Client: The target is the Terminase ATPase subunit N-terminal domain-containing protein from Burkholderiaceae.

Target sequence: MTDQQLHVLCLQYGQWCRTRRYFAPPVPGSLLGQFQKARQWVGEEPDADLIQDMPYFNMAVHGLAEQEPEEAICFTLFYHHGFRPVKQLAACMGISRKTFYNRMNRYAERALKMSLVLKRAQLQSV

Starting binder: MSEFLEVLKSMKKYIGKMSLKRLKEILKNMKKQVKELKEEGEEDSEDAKNLEEMIEFFEEEIKEKEQ

Modelled complex:
């Protein structure tokens, strides 16, 4: 997946969160709990629609935030809230614009990888 | 309640893992950004309103950590 494709995914994730009025509740501590909760939200036999992947991406975003709280803040402010301009966000965090984008992009890449693991785990259990 | 405040609440658990020193640094930077927006005549902008909400949220988190 290219950097541009990942950016589009994250924009779609932000929109998904806002249109669902999702408060992004704390992720359960176990992978099984995370998996079962996401499954209850999505249903079982969706079309090949990006909407079915968003619960897994959401689980990954919240699951990684405990390890990387500052990266999670950068990601969430930028994509979930749509806070602009980036120079202002970076200034709030006391970092450069380049560092802000790097943290946000790294977080998004890790969230995508984790979401694929979570999705694979569900498909194997179904 | 604003959509921004709901996003901040979703991060509360993770913000709590940050050091008190780091939280105070971010708060100071946010107050500086709000001051700059006010000097530019942008105090009623959505950006200024969101920053003020974030400032209030961080002030509450800092007070909780100090107590």
């Amino acid at each position: 997946m290219t950097d541009q494709q990942l950016h589009v995914l994250c924009l779609q994730y932000g929109q998904w969160c806002r249109t669902r009025r999702y408060f992004a509740p704390p992720v359960p501590g176990s992978l099984l709990g995370q998996f079962q909760k996401a499954r209850q939200w999505v249903g079982e036999e969706p079309d090949a629609d990006l909407i079915q992947d968003m619960p897994y991406f959401n689980m990954a975003v919240h699951g990684l935030a405990e390890q990387e709280p500052e990266e999670a803040i950068c990601f969430t402010l930028f994509y979930h809230h749509g806070f602009r301009p980036v120079k202002q966000l970076a200034a709030c965090m006391g970092i450069s614009r380049k560092t802000f984008y790097n943290r946000m992009n790294r977080y998004a890449e890790r969230a995508l990888k984790m979401s694929l693991v979570l999705k694979r785990a569900q498909l194997q259990s179904v | 309640m604003s959509e921004f405040l709901e996003v901040l609440k979703s991060m509360k658990k993770y913000i709590g893992k940050m050091s008190l020193k780091r939280l105070k640094e971010i708060l100071k930077n946010m107050k500086k950004q709000v001051k700059e927006l006010k000097e530019e005549g942008e105090e009623d902008s959505e950006d200024a309103k969101n920053l003020e909400e974030m400032i209030e949220f961080f002030e509450e988190e800092i007070k909780e950590k100090e107590q």

Consultant: All structures and outcomes here are computed predictions, unconfirmed by measurement.

Client: The first round changes binder Phe4 to Ser and Tyr14 to Met, in helix 1. Phe4 touches target Leu77, His81 and Phe83; Tyr14 meets target Ala65 and Glu66 and hydrogen-bonds to the His62 backbone. Would the binder hold on more firmly?

Consultant: No, less firmly, by prediction. No reliable placement emerges, perhaps because two aromatic contacts are gone. The starting binder remains our template.

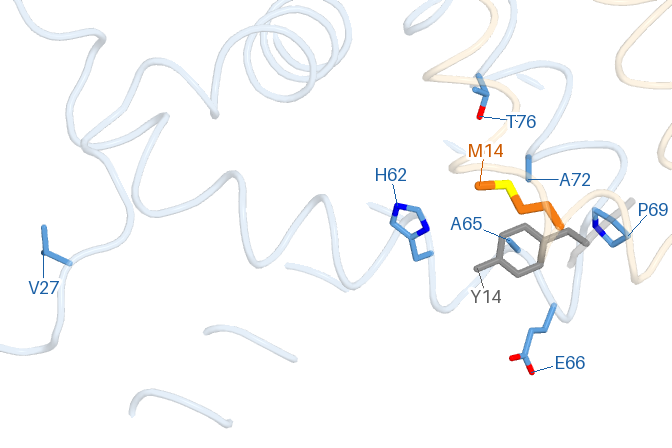
Tyr14 to Met with target His62, Ala65 and Glu66; the old side chain is gray, the new orange and target residues blue. In every panel, a dashed line is a polar contact in that particular model; the text follows the consensus of the predictions, so the two can differ.

Client: Next come Glu6 to Tyr and, in helix 3, Leu51 to Ile. Glu6 has no lasting contact; Leu51 touches target Phe83 and Gln88. Tighter or looser?

Consultant: Neither; predicted affinity roughly matches the template, which stays. Tyr6 grazes target Phe23, while Ile51 meets target Cys92 and binder Leu37 reaches target Gln88, plausibly an even trade.

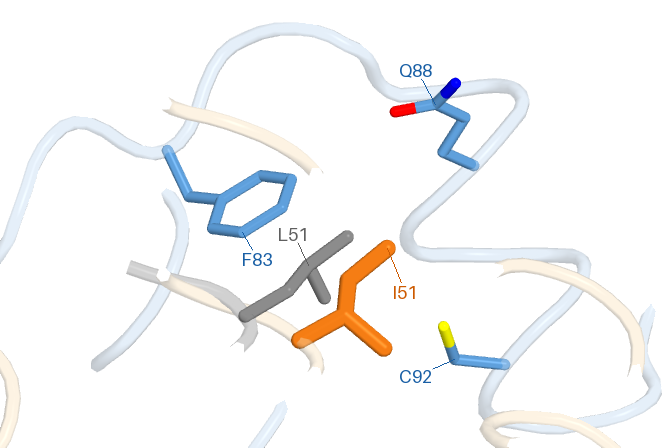
Leu51 to Ile with target Phe83, Gln88 and Cys92.

Client: In helix 3, Asp47 skims target Phe83, Arg84, Pro85 and Gln88, and Met54 skims target Leu77. Would Asp47 to Asn with Met54 to Asp compromise the hold?

Consultant: Yes, severely in the prediction, leaving no dependable pose. Such faint contacts hardly explain it, though a charge at 54 might disturb the binder's core.

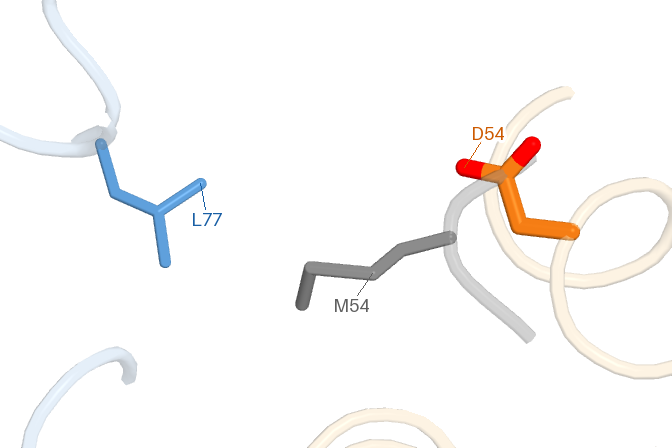
Met54 to Asp, overlaid on the earlier pose, with target Leu77.

Client: Does Phe4 to Ser alone, replacing the ring against target Leu77, His81 and Phe83, compromise recognition?

Consultant: Yes, predicted recognition suffers, and placement is uncertain. Serine is probably too small and polar for this greasy patch.

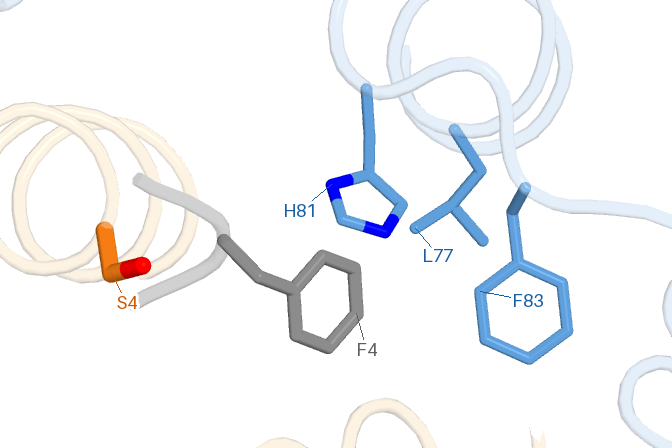
Phe4 to Ser, overlaid on the earlier pose, with target Leu77, His81 and Phe83.

Client: Take Phe4 to Leu at that patch, with Asp47 to Leu at the fringe near target Gln88. Does binding match, exceed or fall short of the template's?

Consultant: It exceeds it in the model, making this the template. The binder shifts: Leu4 nestles against target Leu77, Phe83, Leu89 and Cys92, while Leu47 brushes target Gln88 and Ala91. Binder Glu3 and Val7 also reach target Phe83. Leucine may fit better than the ring, but neither replacement can be credited alone.

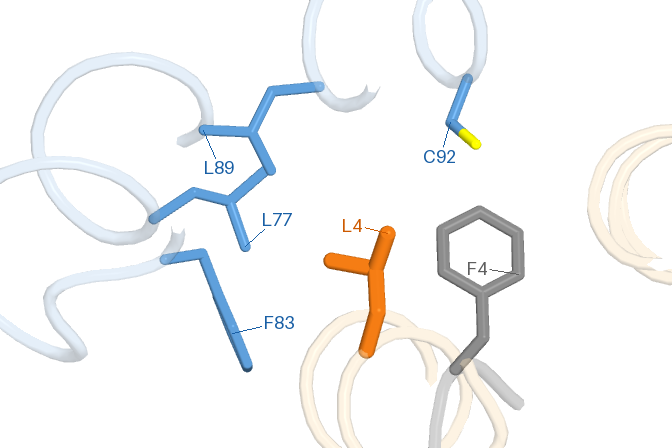
Phe4 to Leu, with the old binder overlaid on the new pose, beside target Leu77, Phe83, Leu89 and Cys92.

Client: Lys17, ending helix 1, touches target Pro69 and forms a salt bridge with target Glu66. Would Lys17 to Leu hold more firmly?

Consultant: Yes, the modelled hold is firmer, and the template takes it. Leu17 touches both residues without the bridge, suggesting that nonpolar packing matters more here than charge.

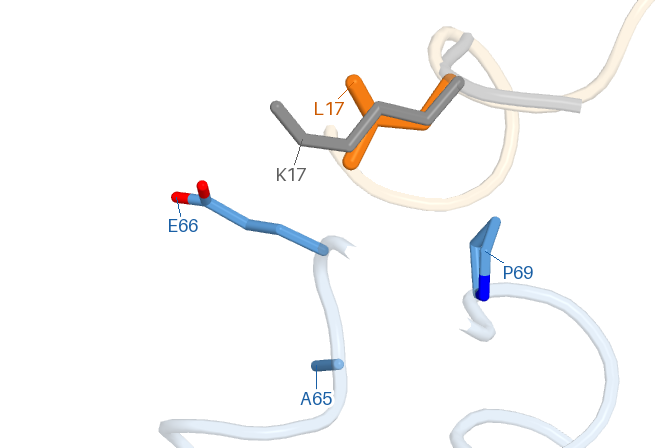
Lys17 to Leu with target Ala65, Glu66 and Pro69.

Client: Arg22, in helix 2, forms a salt bridge with target Glu70 but lies near the like-charged target Arg103. Is Arg22 to Met tighter or looser?

Consultant: Much looser, as computed, with no convincing placement. This bridge probably outweighs the nearby repulsion.

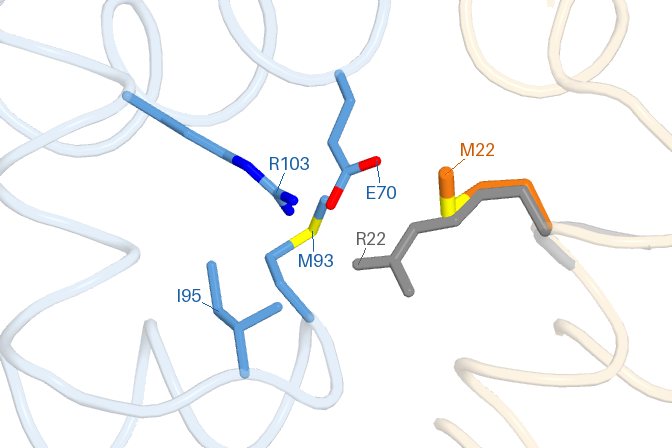
Arg22 to Met, overlaid on the earlier pose, with target Glu70 and Arg103.

Client: Leu4 sits against target Leu77, Phe83, Leu89 and Cys92; binder Glu46 has no steady partner. Would Leu4 to His with Glu46 to Asp weaken the hold?

Consultant: Yes, a weaker hold is expected. The binder shifts, and His4 merely grazes target His81. A polar ring seems ill suited to leucine's patch, though its effect is not isolated.

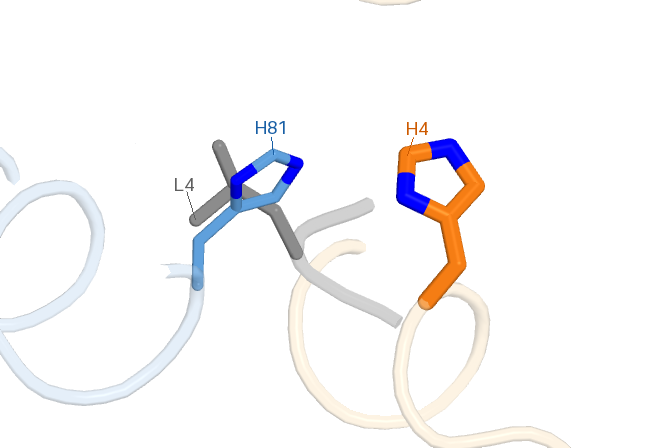
Leu4 to His, with the old binder overlaid on the new pose, beside target His81.

Client: In helix 1, Leu8 touches target Leu77, and Leu17 covers target Glu66 and Pro69. Does Leu8 to Trp with Leu17 to Lys compromise recognition?

Consultant: Yes, greatly, by prediction. Trp8 adds target Ile73 and Met93, and Lys17 regains its bridge, but binder Leu4 loses most of its partners. Tryptophan may crowd it out, compounding the reversal at 17.

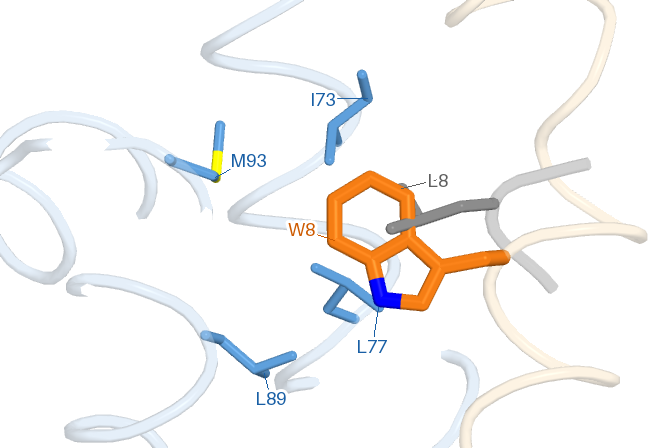
Leu8 to Trp with target Ile73, Leu77, Leu89 and Met93.

Client: Ile15, in helix 1, rests on target Ile73. Does Ile15 to Gly retain the template's binding?

Consultant: Predicted binding falls far short, and the pose is unresolved. Glycine removes the hydrophobic contact and may also loosen the helix.

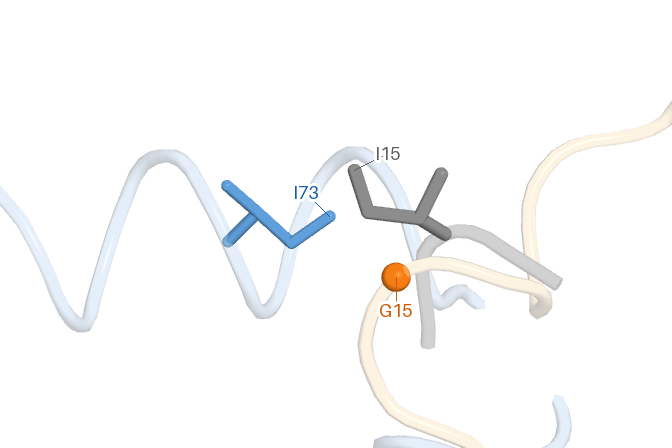
Ile15 to Gly, overlaid on the earlier pose, with target Ile73.

Client: Glu3 leans on target Phe83, and Arg22 pairs with target Glu70. Would Glu3 to Leu with Arg22 to Gln grip more firmly?

Consultant: No, far less firmly in the model, with no trustworthy placement. Losing the charge at 22 is again the likely cause, although Leu3 may contribute.

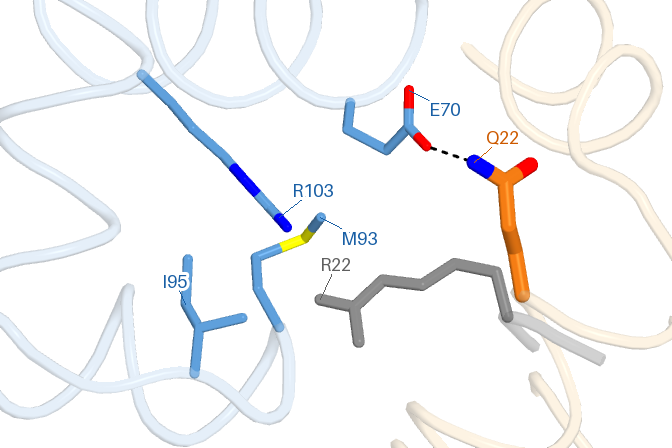
Arg22 to Gln with target Glu70 and Arg103.

Client: This round pairs Glu6 to Lys with Gln33 to Arg. Glu6 lacks a stable contact; Gln33, in helix 2, touches target Ala91. Tighter or looser?

Consultant: Tighter, by prediction, so both enter the template. Lys6 finds no steady partner, Arg33 sits near the like-charged target Lys87, and binder Val7 gains target Leu77. The replaced residues' contacts do not explain the improvement.

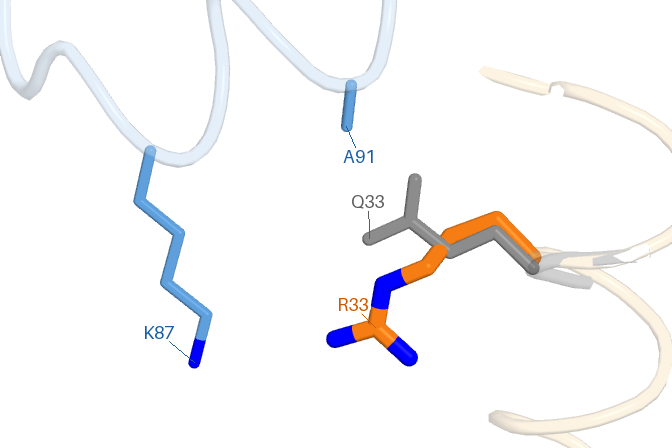
Gln33 to Arg with target Lys87 and Ala91.

Client: Val7, in helix 1, lies against target Leu77, His81 and Phe83. Would Val7 to His compromise the hold?

Consultant: Yes, the computed hold weakens. His7 hydrogen-bonds to target His81 and keeps Phe83 but loses Leu77. The bond apparently cannot repay the lost hydrophobic packing.

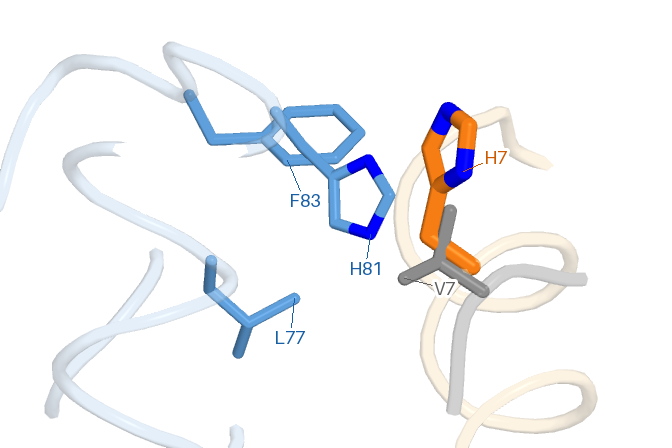
Val7 to His with target Leu77, His81 and Phe83.

Client: One turn along, Met11 covers target Ile73, Thr76 and Leu77. Does Met11 to Trp, together with Val7 to His, impair recognition?

Consultant: Yes, predicted recognition drops sharply. His7 hydrogen-bonds to target Thr76, while Trp11 trades target Ile73 and Leu77 for His62 and Ala65. The ring is probably too bulky for methionine's place.

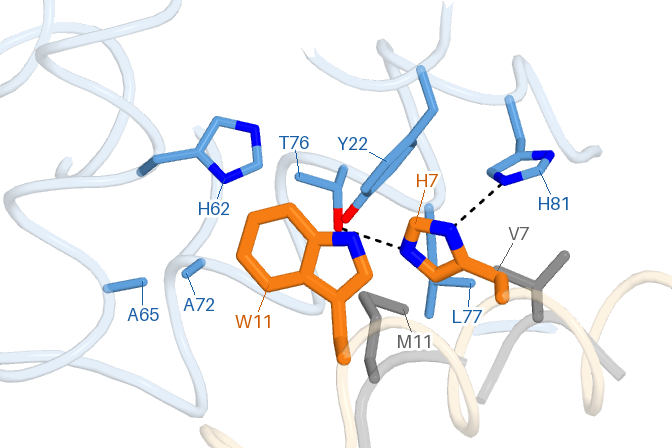
Val7 to His and Met11 to Trp with target His62, Ala65, Thr76, Leu77 and His81.

Client: Arg22 bridges to target Glu70, and Arg33 neighbors target Lys87. How does Arg22 to Met with Arg33 to Pro compare with the template?

Consultant: Its expected binding falls far short, with no clear pose. Met22 was already damaging alone, and proline may additionally distort helix 2.

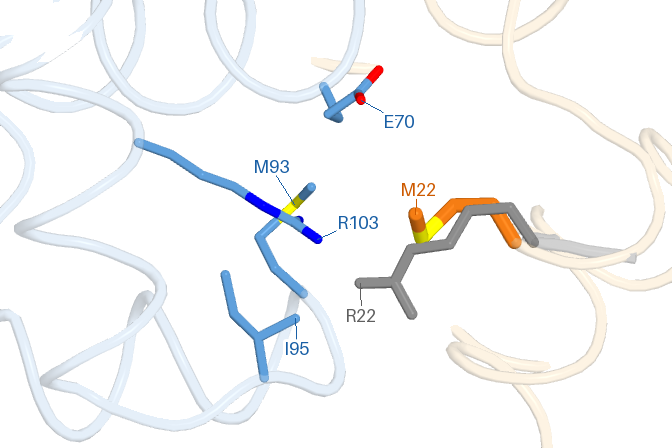
Arg22 to Met with target Glu70 and Arg103.

Client: Glu3 and Leu4 share target Phe83, and Leu4 also meets target Leu77, Leu89 and Cys92. Would Glu3 to Ile with Leu4 to Phe hold more firmly?

Consultant: No, less firmly, as modelled. Both positions keep their partners, so the contacts leave this unexplained.

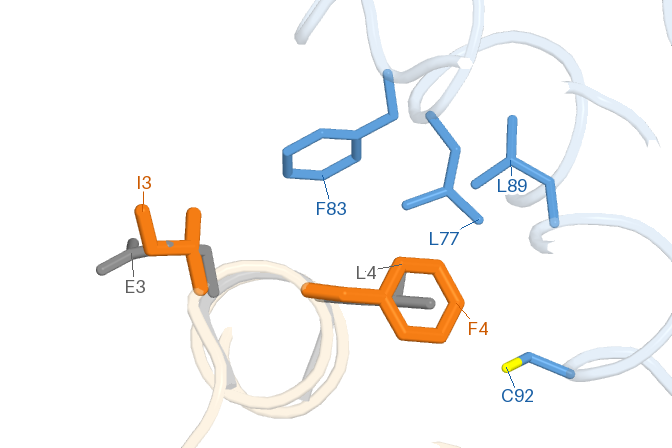
Glu3 to Ile and Leu4 to Phe with target Leu77, Phe83, Leu89 and Cys92.

Client: Val7 touches target Leu77, His81 and Phe83, sharing the first with binder Leu8. Is Val7 to Ile with Leu8 to Met tighter or looser?

Consultant: Tighter in the prediction, and it becomes the template. Ile7 keeps target Leu77 and His81, while Met8 spans target Ile73 and Leu77, though binder Leu4 loses the latter. Together they may fill this hydrophobic surface more snugly.

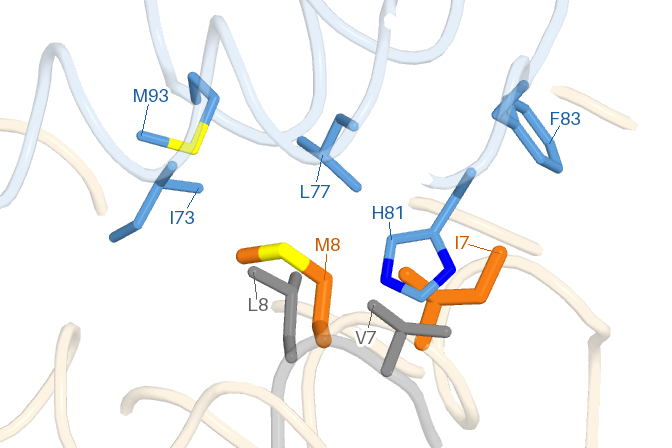
Val7 to Ile and Leu8 to Met with target Ile73, Leu77 and His81.

Client: Ile7 contacts target Leu77 and His81; Met11 contacts target Ile73, Thr76 and Leu77. Would Ile7 to His with Met11 to Trp compromise the hold?

Consultant: Yes, a large loss is predicted. Both rings hydrogen-bond to target His81, but binder positions 7, 8 and 11 all lose target Leu77. Again, polar bonds seem a poor substitute for packing.

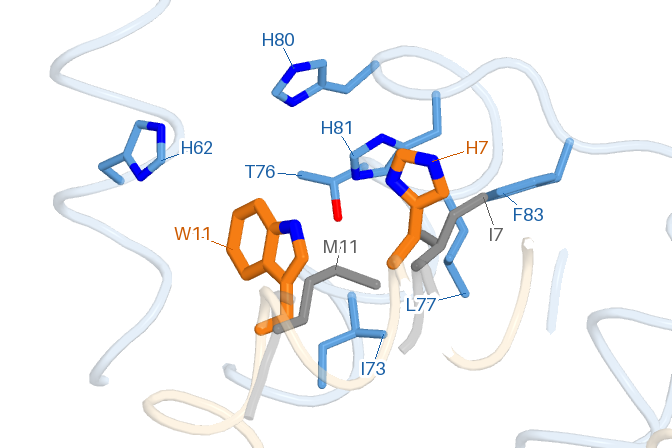
Ile7 to His and Met11 to Trp with target His62, Thr76, Leu77 and His81.

Client: Which design is best overall?

Consultant: The template from round seventeen, predicted to bind far better than the start. It carries Phe4 to Leu, Glu6 to Lys, Val7 to Ile, Leu8 to Met, Lys17 to Leu, Gln33 to Arg and Asp47 to Leu.

Final binder: MSELLKIMKSMKKYIGLMSLKRLKEILKNMKKRVKELKEEGEEDSELAKNLEEMIEFFEEEIKEKEQ

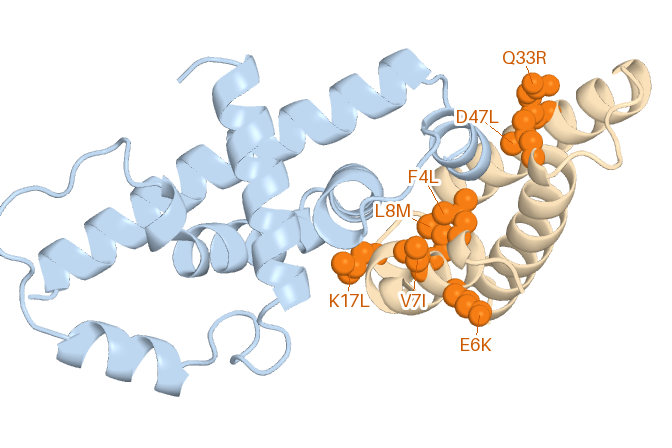
The final complex, with the target pale blue, the binder pale orange and the changed side chains as orange spheres.

Client: What does this target want from a binder?

Consultant: The predictions favor aliphatic side chains or methionine at binder positions 4, 7, 8, 11 and 15, covering target Ile73, Thr76, Leu77, His81, Phe83 and Cys92. They also favor Leu17 against target Glu66 and Pro69, and a positive Arg22 opposite target Glu70. In the final model, binder Tyr14 hydrogen-bonds to target His62, and binder Ile26, Met30, Leu51 and Met54 cover the target from Ala91 through Met93, though their individual worth is untested.

The predictions argue against polar residues at 4 or 7, glycine at 15 and a neutral residue at 22. Tryptophan at 8 or 11, proline at 33 and aspartate at 54 also look risky, but appear only in paired replacements.